# Designing a minibinder against a Piscirickettsia TnpR family protein

How do you grip a surface made mostly of loops and crowded with acidic side chains? Charged groups are comfortable in water, so a binder that covers them must replace their lost hydrogen bonds while also fitting the hydrophobic residues among them. That is the problem posed by this site on the IS1096 element passenger TnpR family protein from Piscirickettsia salmonis.

The target sequence: MSDKIFTITLSCGGAKKKCEIESNYTLHHLCTFVLDCFEFENDHLHEFYLSKSGQPYSNSNIKIPDEATKLSDIFPRDDKHKLFMLFDFGDSWVFTINKSRKKTAHDKNVDYPCVIEEKGENPGQYPDYEDESEY

The starting design, a helical minibinder of 80 residues: SSEEKRRLILEKIDELLAEAKAKKDKEAVKLVEQLREIVERAKMRRSYLKKIEKDIIALAKRIGVDTKELREELEEIINQ

The two are predicted to dock like this:
């Protein structure tokens, strides 16, 4: 039961990553996985939230501060809220974490979580003015 | 000393933790705990600390702590 495999699409900017992740994966581990997929350094604050709009500072968002929360505690949903991760309270990177309805049996020969499809270019965490001497 | 910089920054973070706890803001407490972990593993170079300072100030505003004095104190520590 806790070993079901969720198919999750991660999105940031124009880039999308379709992943297969064990349903008992925690938000704590998911943060690391998301940042690794998009080649971001884990050097800023993050926060998971449920939202209809995805706007990271909306008062209607439902924050999930307990990161021992599992994906199986969050999905499926019937309230039109989606899961998001805000990363970097200065630059406000928003990652969309969207579960498909696809049912996938656990395959013991696969190391989960894994990326099964990628589309688009990863955004640059630190763009072309990363000359840090200016700060 | 890099270890002195780390110690001074952690002291400011612990003050934020005390404020978040006093306000019973459990979400802020979790964020301050993340921030503590970030500082414990961070390089004490000015460029990295300037990035972390943005998070510290944003979190302080969210807790409702006046950021003017905090920013000045952090800048003095970072620029040593």
């Amino acid at each position: 039961m806790s070993d079901k495999i969720f198919t999750i699409t991660l999105s940031c900017g124009g880039a999308k990553k379709k992943c297969e992740i064990e349903s008992n994966y925690t938000l704590h581990h998911l943060c690391t996985f998301v940042l690794d997929c998009f080649e971001f350094e884990n050097d800023h604050l993050h926060e998971f939230y449920l939202s209809k709009s995805g706007q990271p500072y909306s008062n209607s968002n439902i924050k999930i501060p307990d990161e021992a929360t599992k994906l199986s505690d969050i999905f499926p949903r019937d309230d039109k809220h989606k899961l998001f991760m805000l990363f970097d309270f200065g630059d406000s990177w928003v990652f969309t974490i969207n579960k498909s309805r696809k049912k996938t049996a656990h395959d013991k020969n696969v190391d989960y979580p894994c990326v099964i499809e990628e589309k688009g270019e990863n955004p640059g965490q630190y763009p072309d003015y990363e000359d840090e001497s200016e700060y | 000393s890099s270890e002195e910089k780390r110690r001074l920054i952690l002291e400011k973070i612990d003050e934020l933790l005390a404020e978040a706890k006093a306000k019973k803001d459990k979400e802020a407490v979790k964020l301050v705990e993340q921030l503590r972990e970030i500082v414990e593993r961070a390089k004490m170079r000015r460029s990295y600390l300037k990035k972390i300072e943005k998070d510290i100030i944003a979190l302080a505003k969210r807790i409702g702590v006046d950021t003017k004095e905090l920013r000045e104190e952090l800048e003095e520590i970072i620029n040593q």

All structures and binding outcomes here are computed predictions about the interface, untested by experiment. Each candidate is made from the best design so far, called the baseline, and compared with it. Changes always refer to the binder.

1. What does L31Y do in helix 2? Predicted affinity falls sharply. The binder's Leu31 rests against the target's Phe89, whereas the tyrosine version cannot be placed reliably. The larger ring may be hard to accommodate among these particular neighbours.

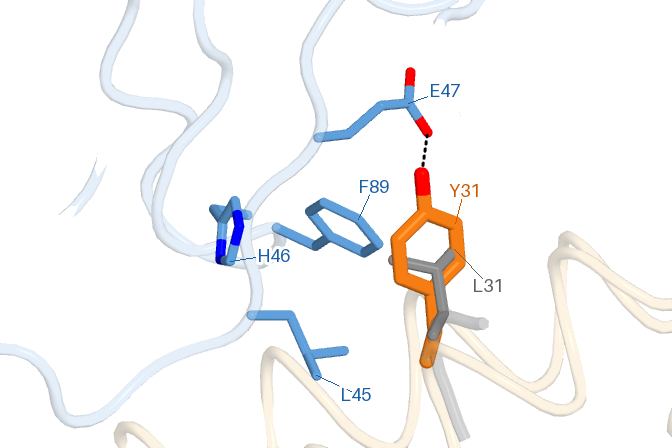
L31Y near target Leu45, His46, Glu47 and Phe89, with the old side chain gray, the new one orange and target residues blue. Throughout, dashed lines are the polar contacts of just the one model drawn; the discussion ignores those that don't recur across predictions.

2. How about A42R in a loop, with R46L and Y48R in helix 3? Predicted affinity falls. Binder Arg48 forms salt bridges with target Glu41 and Asp43, where tyrosine had no stable partner. Position 46 loses a glancing touch on target Ser133, and position 42 stays unengaged. These contacts do not readily explain the decline.

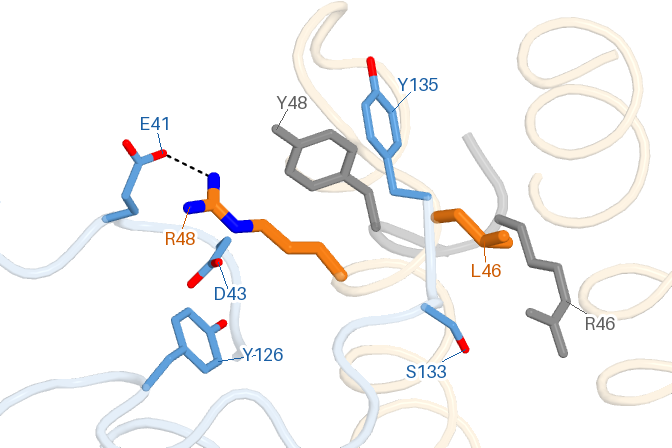
Y48R and R46L beside target Glu41, Asp43, Tyr126, Ser133 and Tyr135.

3. Does K30L in helix 2 make a difference? It brings a large rise in predicted affinity, and this candidate becomes the baseline. Both side chains lie against target Pro65, but leucine is plausibly a better match for that nonpolar ring. Binder Arg62 also gains contact with target Phe89.

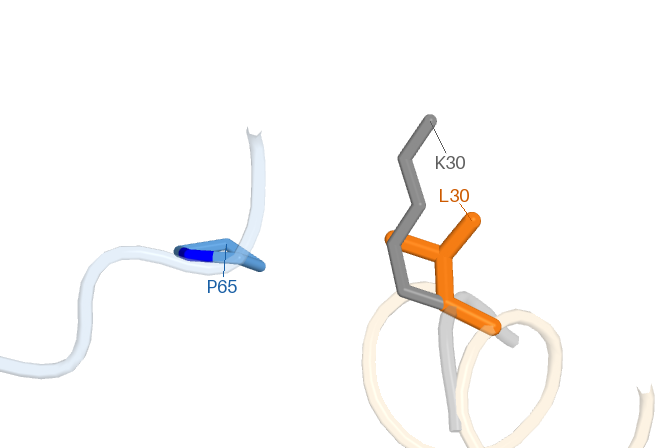
K30L next to target Pro65.

4. What follows from S2A in helix 1, plus S47A and D55E in helix 3? Predicted affinity rises, and all three are carried forward. Like aspartate, binder Glu55 hydrogen-bonds to target His44 and the backbone of Leu45 and Phe89, but the longer side chain also nestles against Asp88 and Phe89. Binder Ala47 picks up target Tyr129, binder Tyr48 engages target Asp43 and His44, and position 2 has no lasting contact. The extra reach may help, though no single change can take the credit.

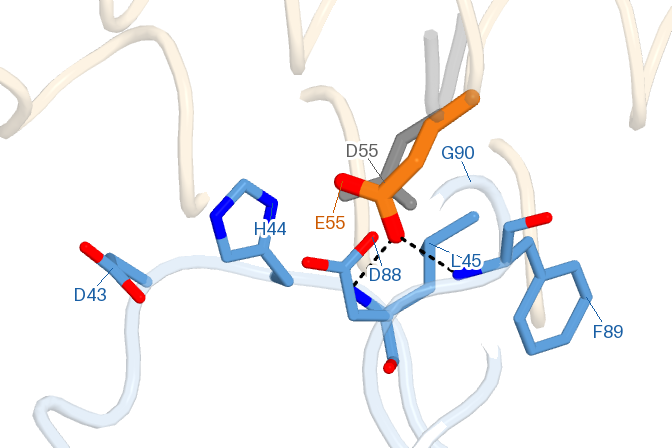
D55E among target His44, Leu45, Asp88 and Phe89.

5. What if I38V in helix 2 joins E55Q and L59I in helix 3? Predicted affinity falls steeply, and no dependable binding arrangement emerges. In the baseline, binder Ile38 covers target Asp43, His44 and Leu45, while binder Leu59 meets target Leu45 and Phe89. Reshaping both while neutralizing position 55 probably disturbs this cluster.

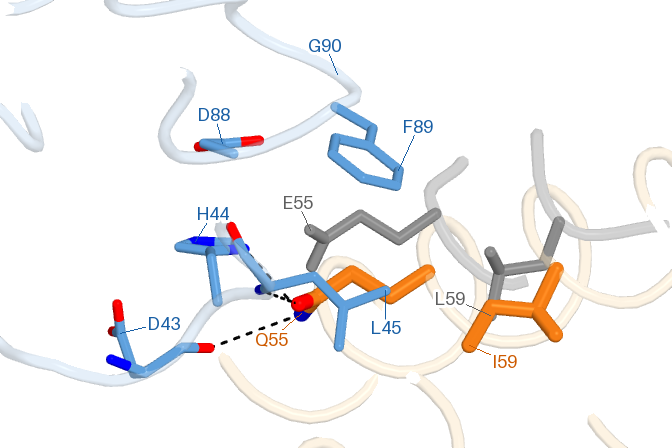
E55Q and L59I with target His44, Leu45, Asp88 and Phe89.

6. How does the charge reversal K51E in helix 3 fare? The fall in predicted affinity is large. Binder Lys51 forms a salt bridge with target Asp91; glutamate instead puts negative charge near both Asp88 and Asp91. Repulsion likely outweighs its new hydrogen bond to target Tyr129, and binder Leu59 loses its hydrophobic contacts too.

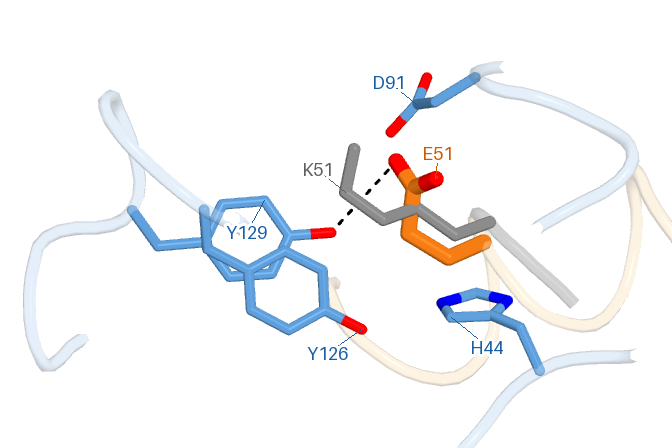
K51E near target His44, Asp91, Tyr126 and Tyr129.

7. What comes of K54W in helix 3? Predicted affinity falls. Either side chain leans on target Gly90, so the bulky ring finds no new partner, while binder Glu55 loses its packing against target Asp88. Lysine's charge may simply suit these acidic surroundings better.

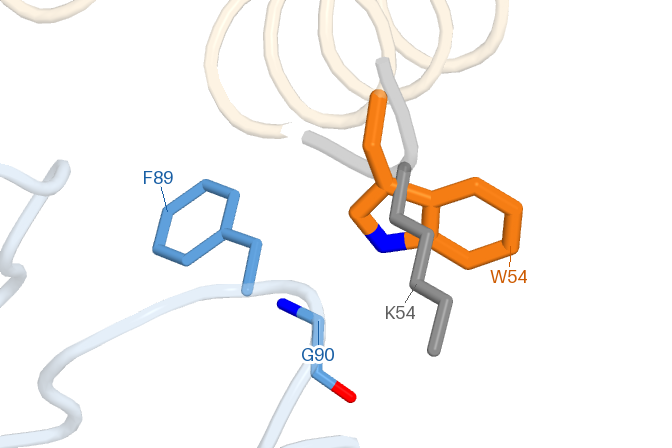
K54W beside target Phe89 and Gly90.

8. And E27R and L35F in helix 2, with L59R in helix 3? Predicted affinity falls a long way, leaving the binder's placement uncertain. Replacing binder Glu27 could ease repulsion from target Glu47, but both replaced leucines touch target Leu45, where added bulk or charge may fit poorly.

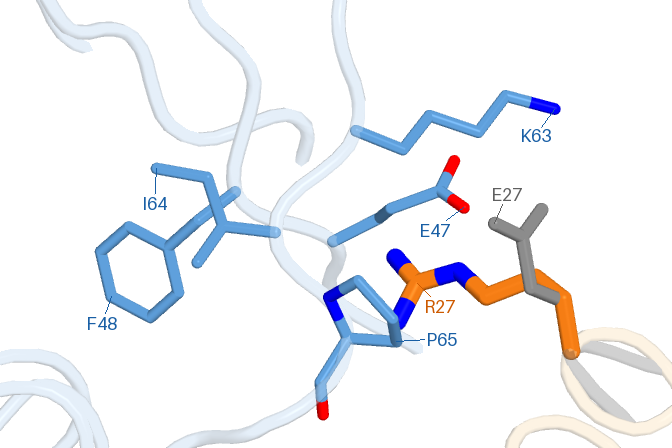
E27R, with the candidate laid onto the earlier design's pose, near target Glu47, Lys63 and Pro65.

9. Can histidine stand in for lysine through K51H? Predicted affinity falls. Binder His51 still touches target Tyr126, but a hydrogen bond replaces the salt bridge to target Asp91. Although binder Lys54 takes up a bridge to that aspartate, the results suggest that position 51 prefers positive to neutral, and neutral to negative.

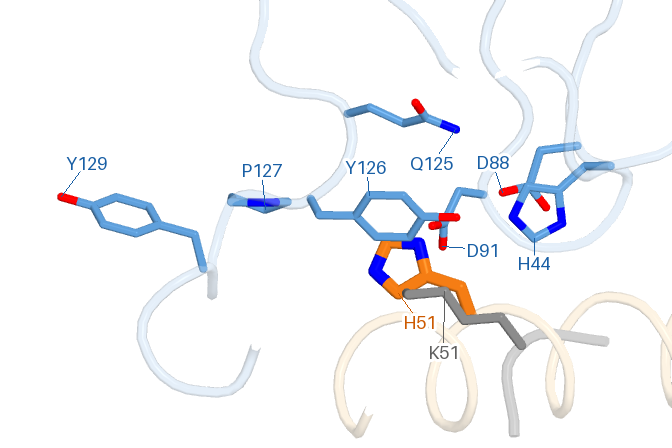
K51H among target His44, Asp88, Asp91 and Tyr126.

10. What does E55Q do alone? Predicted affinity falls heavily. Binder Gln55 gains a hydrogen bond to target Asp88 but loses those to His44 and the Leu45 backbone, and binder Tyr48 disengages from target Asp43 and His44. This pocket seems to favor a carboxylate's two accepting oxygens despite the nearby negative charge.

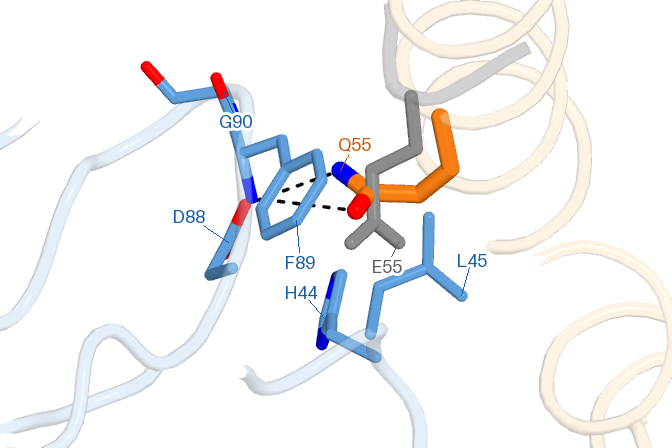
E55Q with target His44, Leu45, Asp88 and Phe89.

11. Where do L31R and R41Q in helix 2 lead when combined with E55K? Predicted affinity falls sharply, with no trustworthy model of the complex. The baseline uses position 31 to touch target Phe89, position 41 to bond with the target's Asn42 backbone, and position 55 to accept backbone hydrogen bonds. Lysine cannot accept those bonds, though any of the changes could contribute.

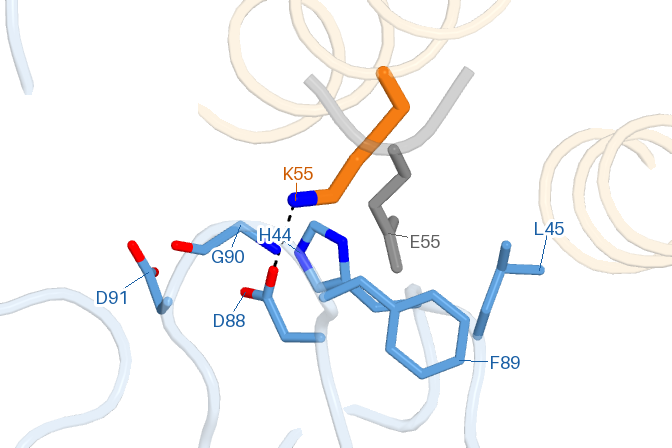
E55K near target His44, Leu45, Asp88, Phe89 and Asp91.

12. What is the effect of L31I, R41H and Y48M? There is a large fall in predicted affinity, and the binder finds no convincing position. Beyond altering those same helix 2 contacts, this candidate removes the tyrosine that hydrogen-bonds to the target's Asp43 backbone. The individual effects cannot be separated.

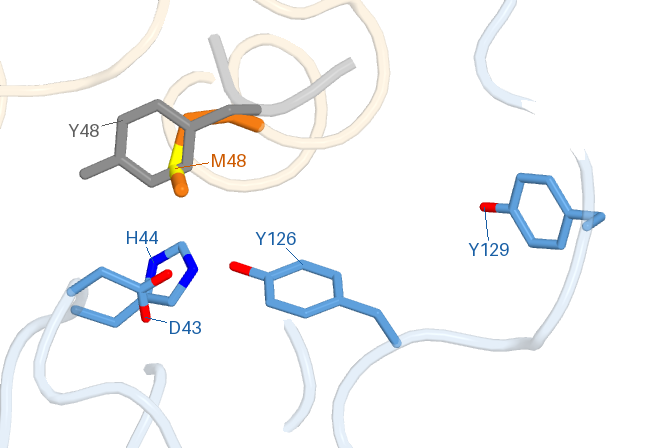
Y48M beside target Asp43, His44, Tyr126 and Tyr129.

13. How do E27R, E55D and L59F work together? Predicted affinity falls far below the baseline. Binder Arg27 pairs with target Glu47 but also approaches the positive Lys63. Binder Asp55 loses glutamate's hold on target Phe89, and binder Phe59 only grazes target Leu45. A looser fit around these hydrophobic residues is a likely cost.

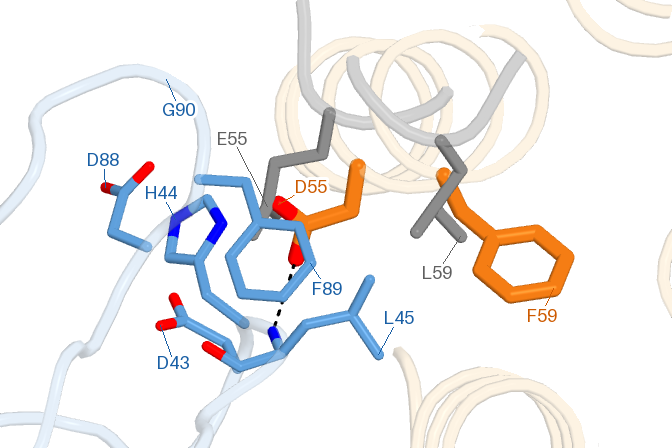
E55D and L59F with target His44, Leu45, Asp88 and Phe89.

14. What happens with L35Q, I38V and E55I? Predicted affinity falls greatly, and the modelled placement is unreliable. All three original side chains touch target Leu45. The changes make one hydrophobic contact polar, shorten another and remove the carboxylate, any of which might weaken the fit.

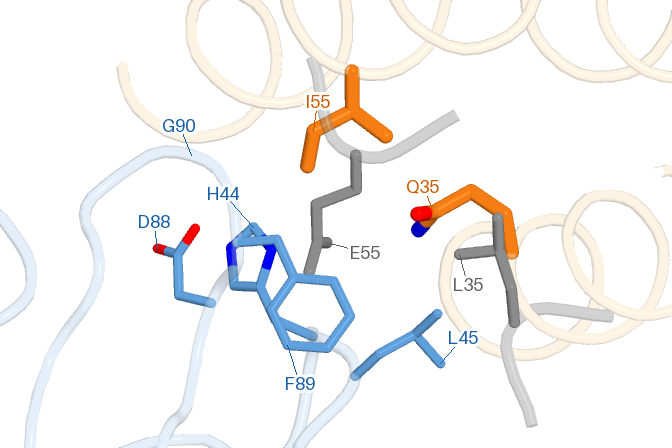
E55I and L35Q near target His44, Leu45 and Phe89.

15. What about E27P, Y48Q and E55D? Again predicted affinity falls steeply. Binder Pro27 keeps contact with target Pro65, but binder Gln48 loses tyrosine's partners, and positions 55 and 59 both let go of target Phe89. Binder Lys51 switches its salt bridge from target Asp91 to Asp43, hinting that helix 3 sits differently.

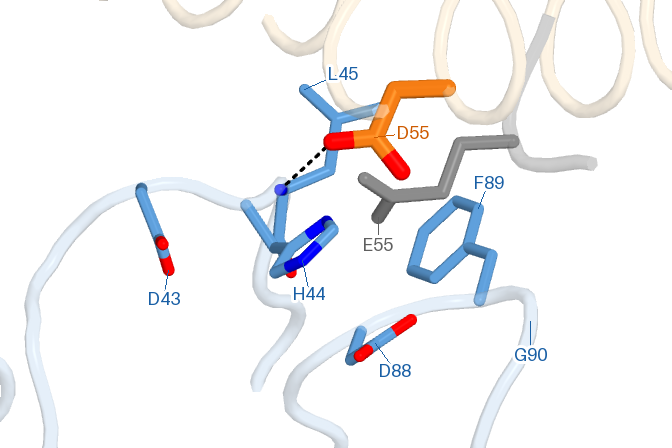
E55D among target Asp43, His44, Leu45 and Phe89.

16. Do E27A, Q34E and I38R, all in helix 2, shift the balance? Predicted affinity holds roughly steady, so the baseline stays. Position 27 leaves target Pro65, position 34 loses its hydrogen bonds to target His46, and binder Arg38 trades target His44 and Leu45 for Asn42. New links from binder Arg45 to target Glu41 and from binder Arg46 to target Tyr135 may compensate.

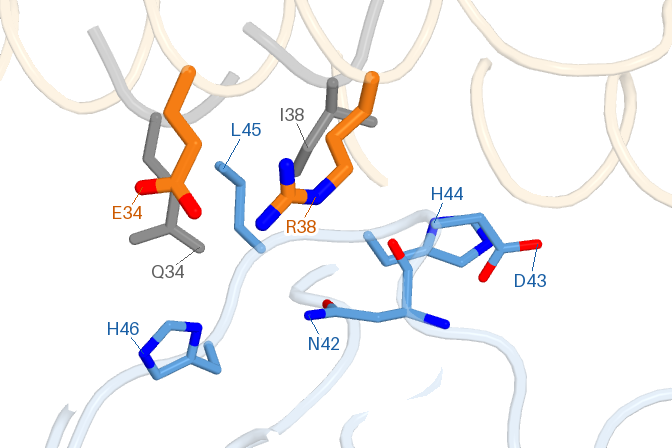
I38R and Q34E beside target Asn42, Asp43, His44, Leu45 and His46.

17. What do L31Y, Q34E and Y48R give in combination? Predicted affinity rises, and all three are kept. Binder Tyr31 retains the contact with target Phe89 and adds a hydrogen bond to Glu47. Binder Arg48 exchanges tyrosine's backbone bond for salt bridges with target Glu41 and Asp43, while binder Glu34 keeps target Leu45 but releases His46. Each change appears earlier without improving its candidate, so context seems to matter.

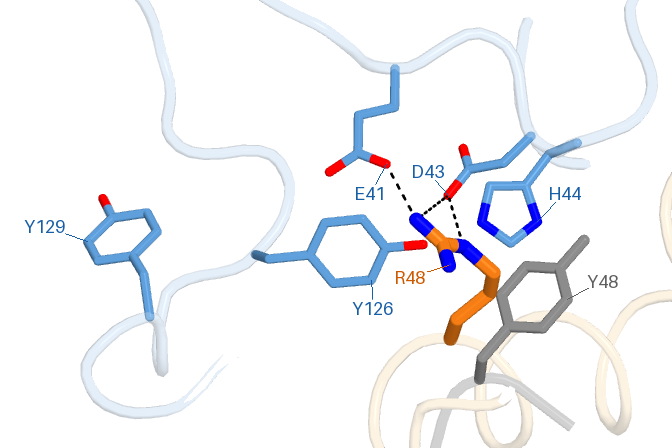
Y48R near target Glu41, Asp43, His44 and Tyr126.

That candidate is the best overall, with predicted affinity far above the start and a confidently modelled interface. It carries S2A, K30L, L31Y, Q34E, S47A, Y48R and D55E.

Its sequence: SAEEKRRLILEKIDELLAEAKAKKDKEAVLYVEELREIVERAKMRRARLKKIEKEIIALAKRIGVDTKELREELEEIINQ

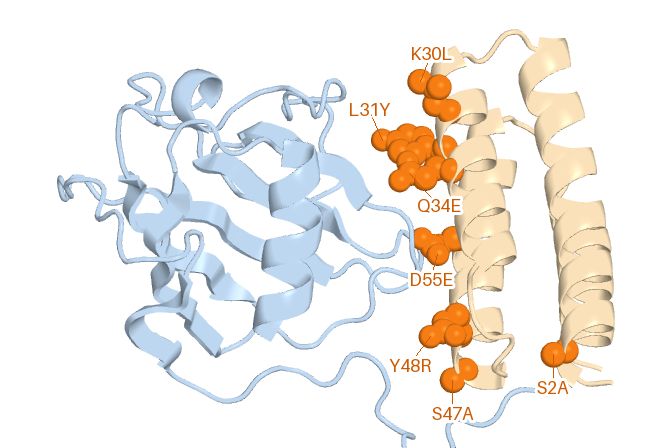
The final complex, with the target pale blue, the binder pale orange and side chains that differ from the start as orange spheres.

So what does this target want? The predictions favor glutamate at binder position 55, bonding to target His44 and the Leu45 and Phe89 backbone. Around it they favor lysines at 51 and 54, facing target Asp91, and aliphatic side chains at 35 and 59 against target Leu45, although those two are only altered alongside other changes. Leucine is preferred to lysine at 30. Tyrosine at 31 and arginine at 48 suit the final combination, while positions 34 and 38 allow some latitude.

The clearest things to avoid are negative charge at 51 and loss of the carboxylate at 55. The predictions also discourage tryptophan at 54 and, in most combinations, reshaping several contacts around the target's Leu45 and Phe89 at once.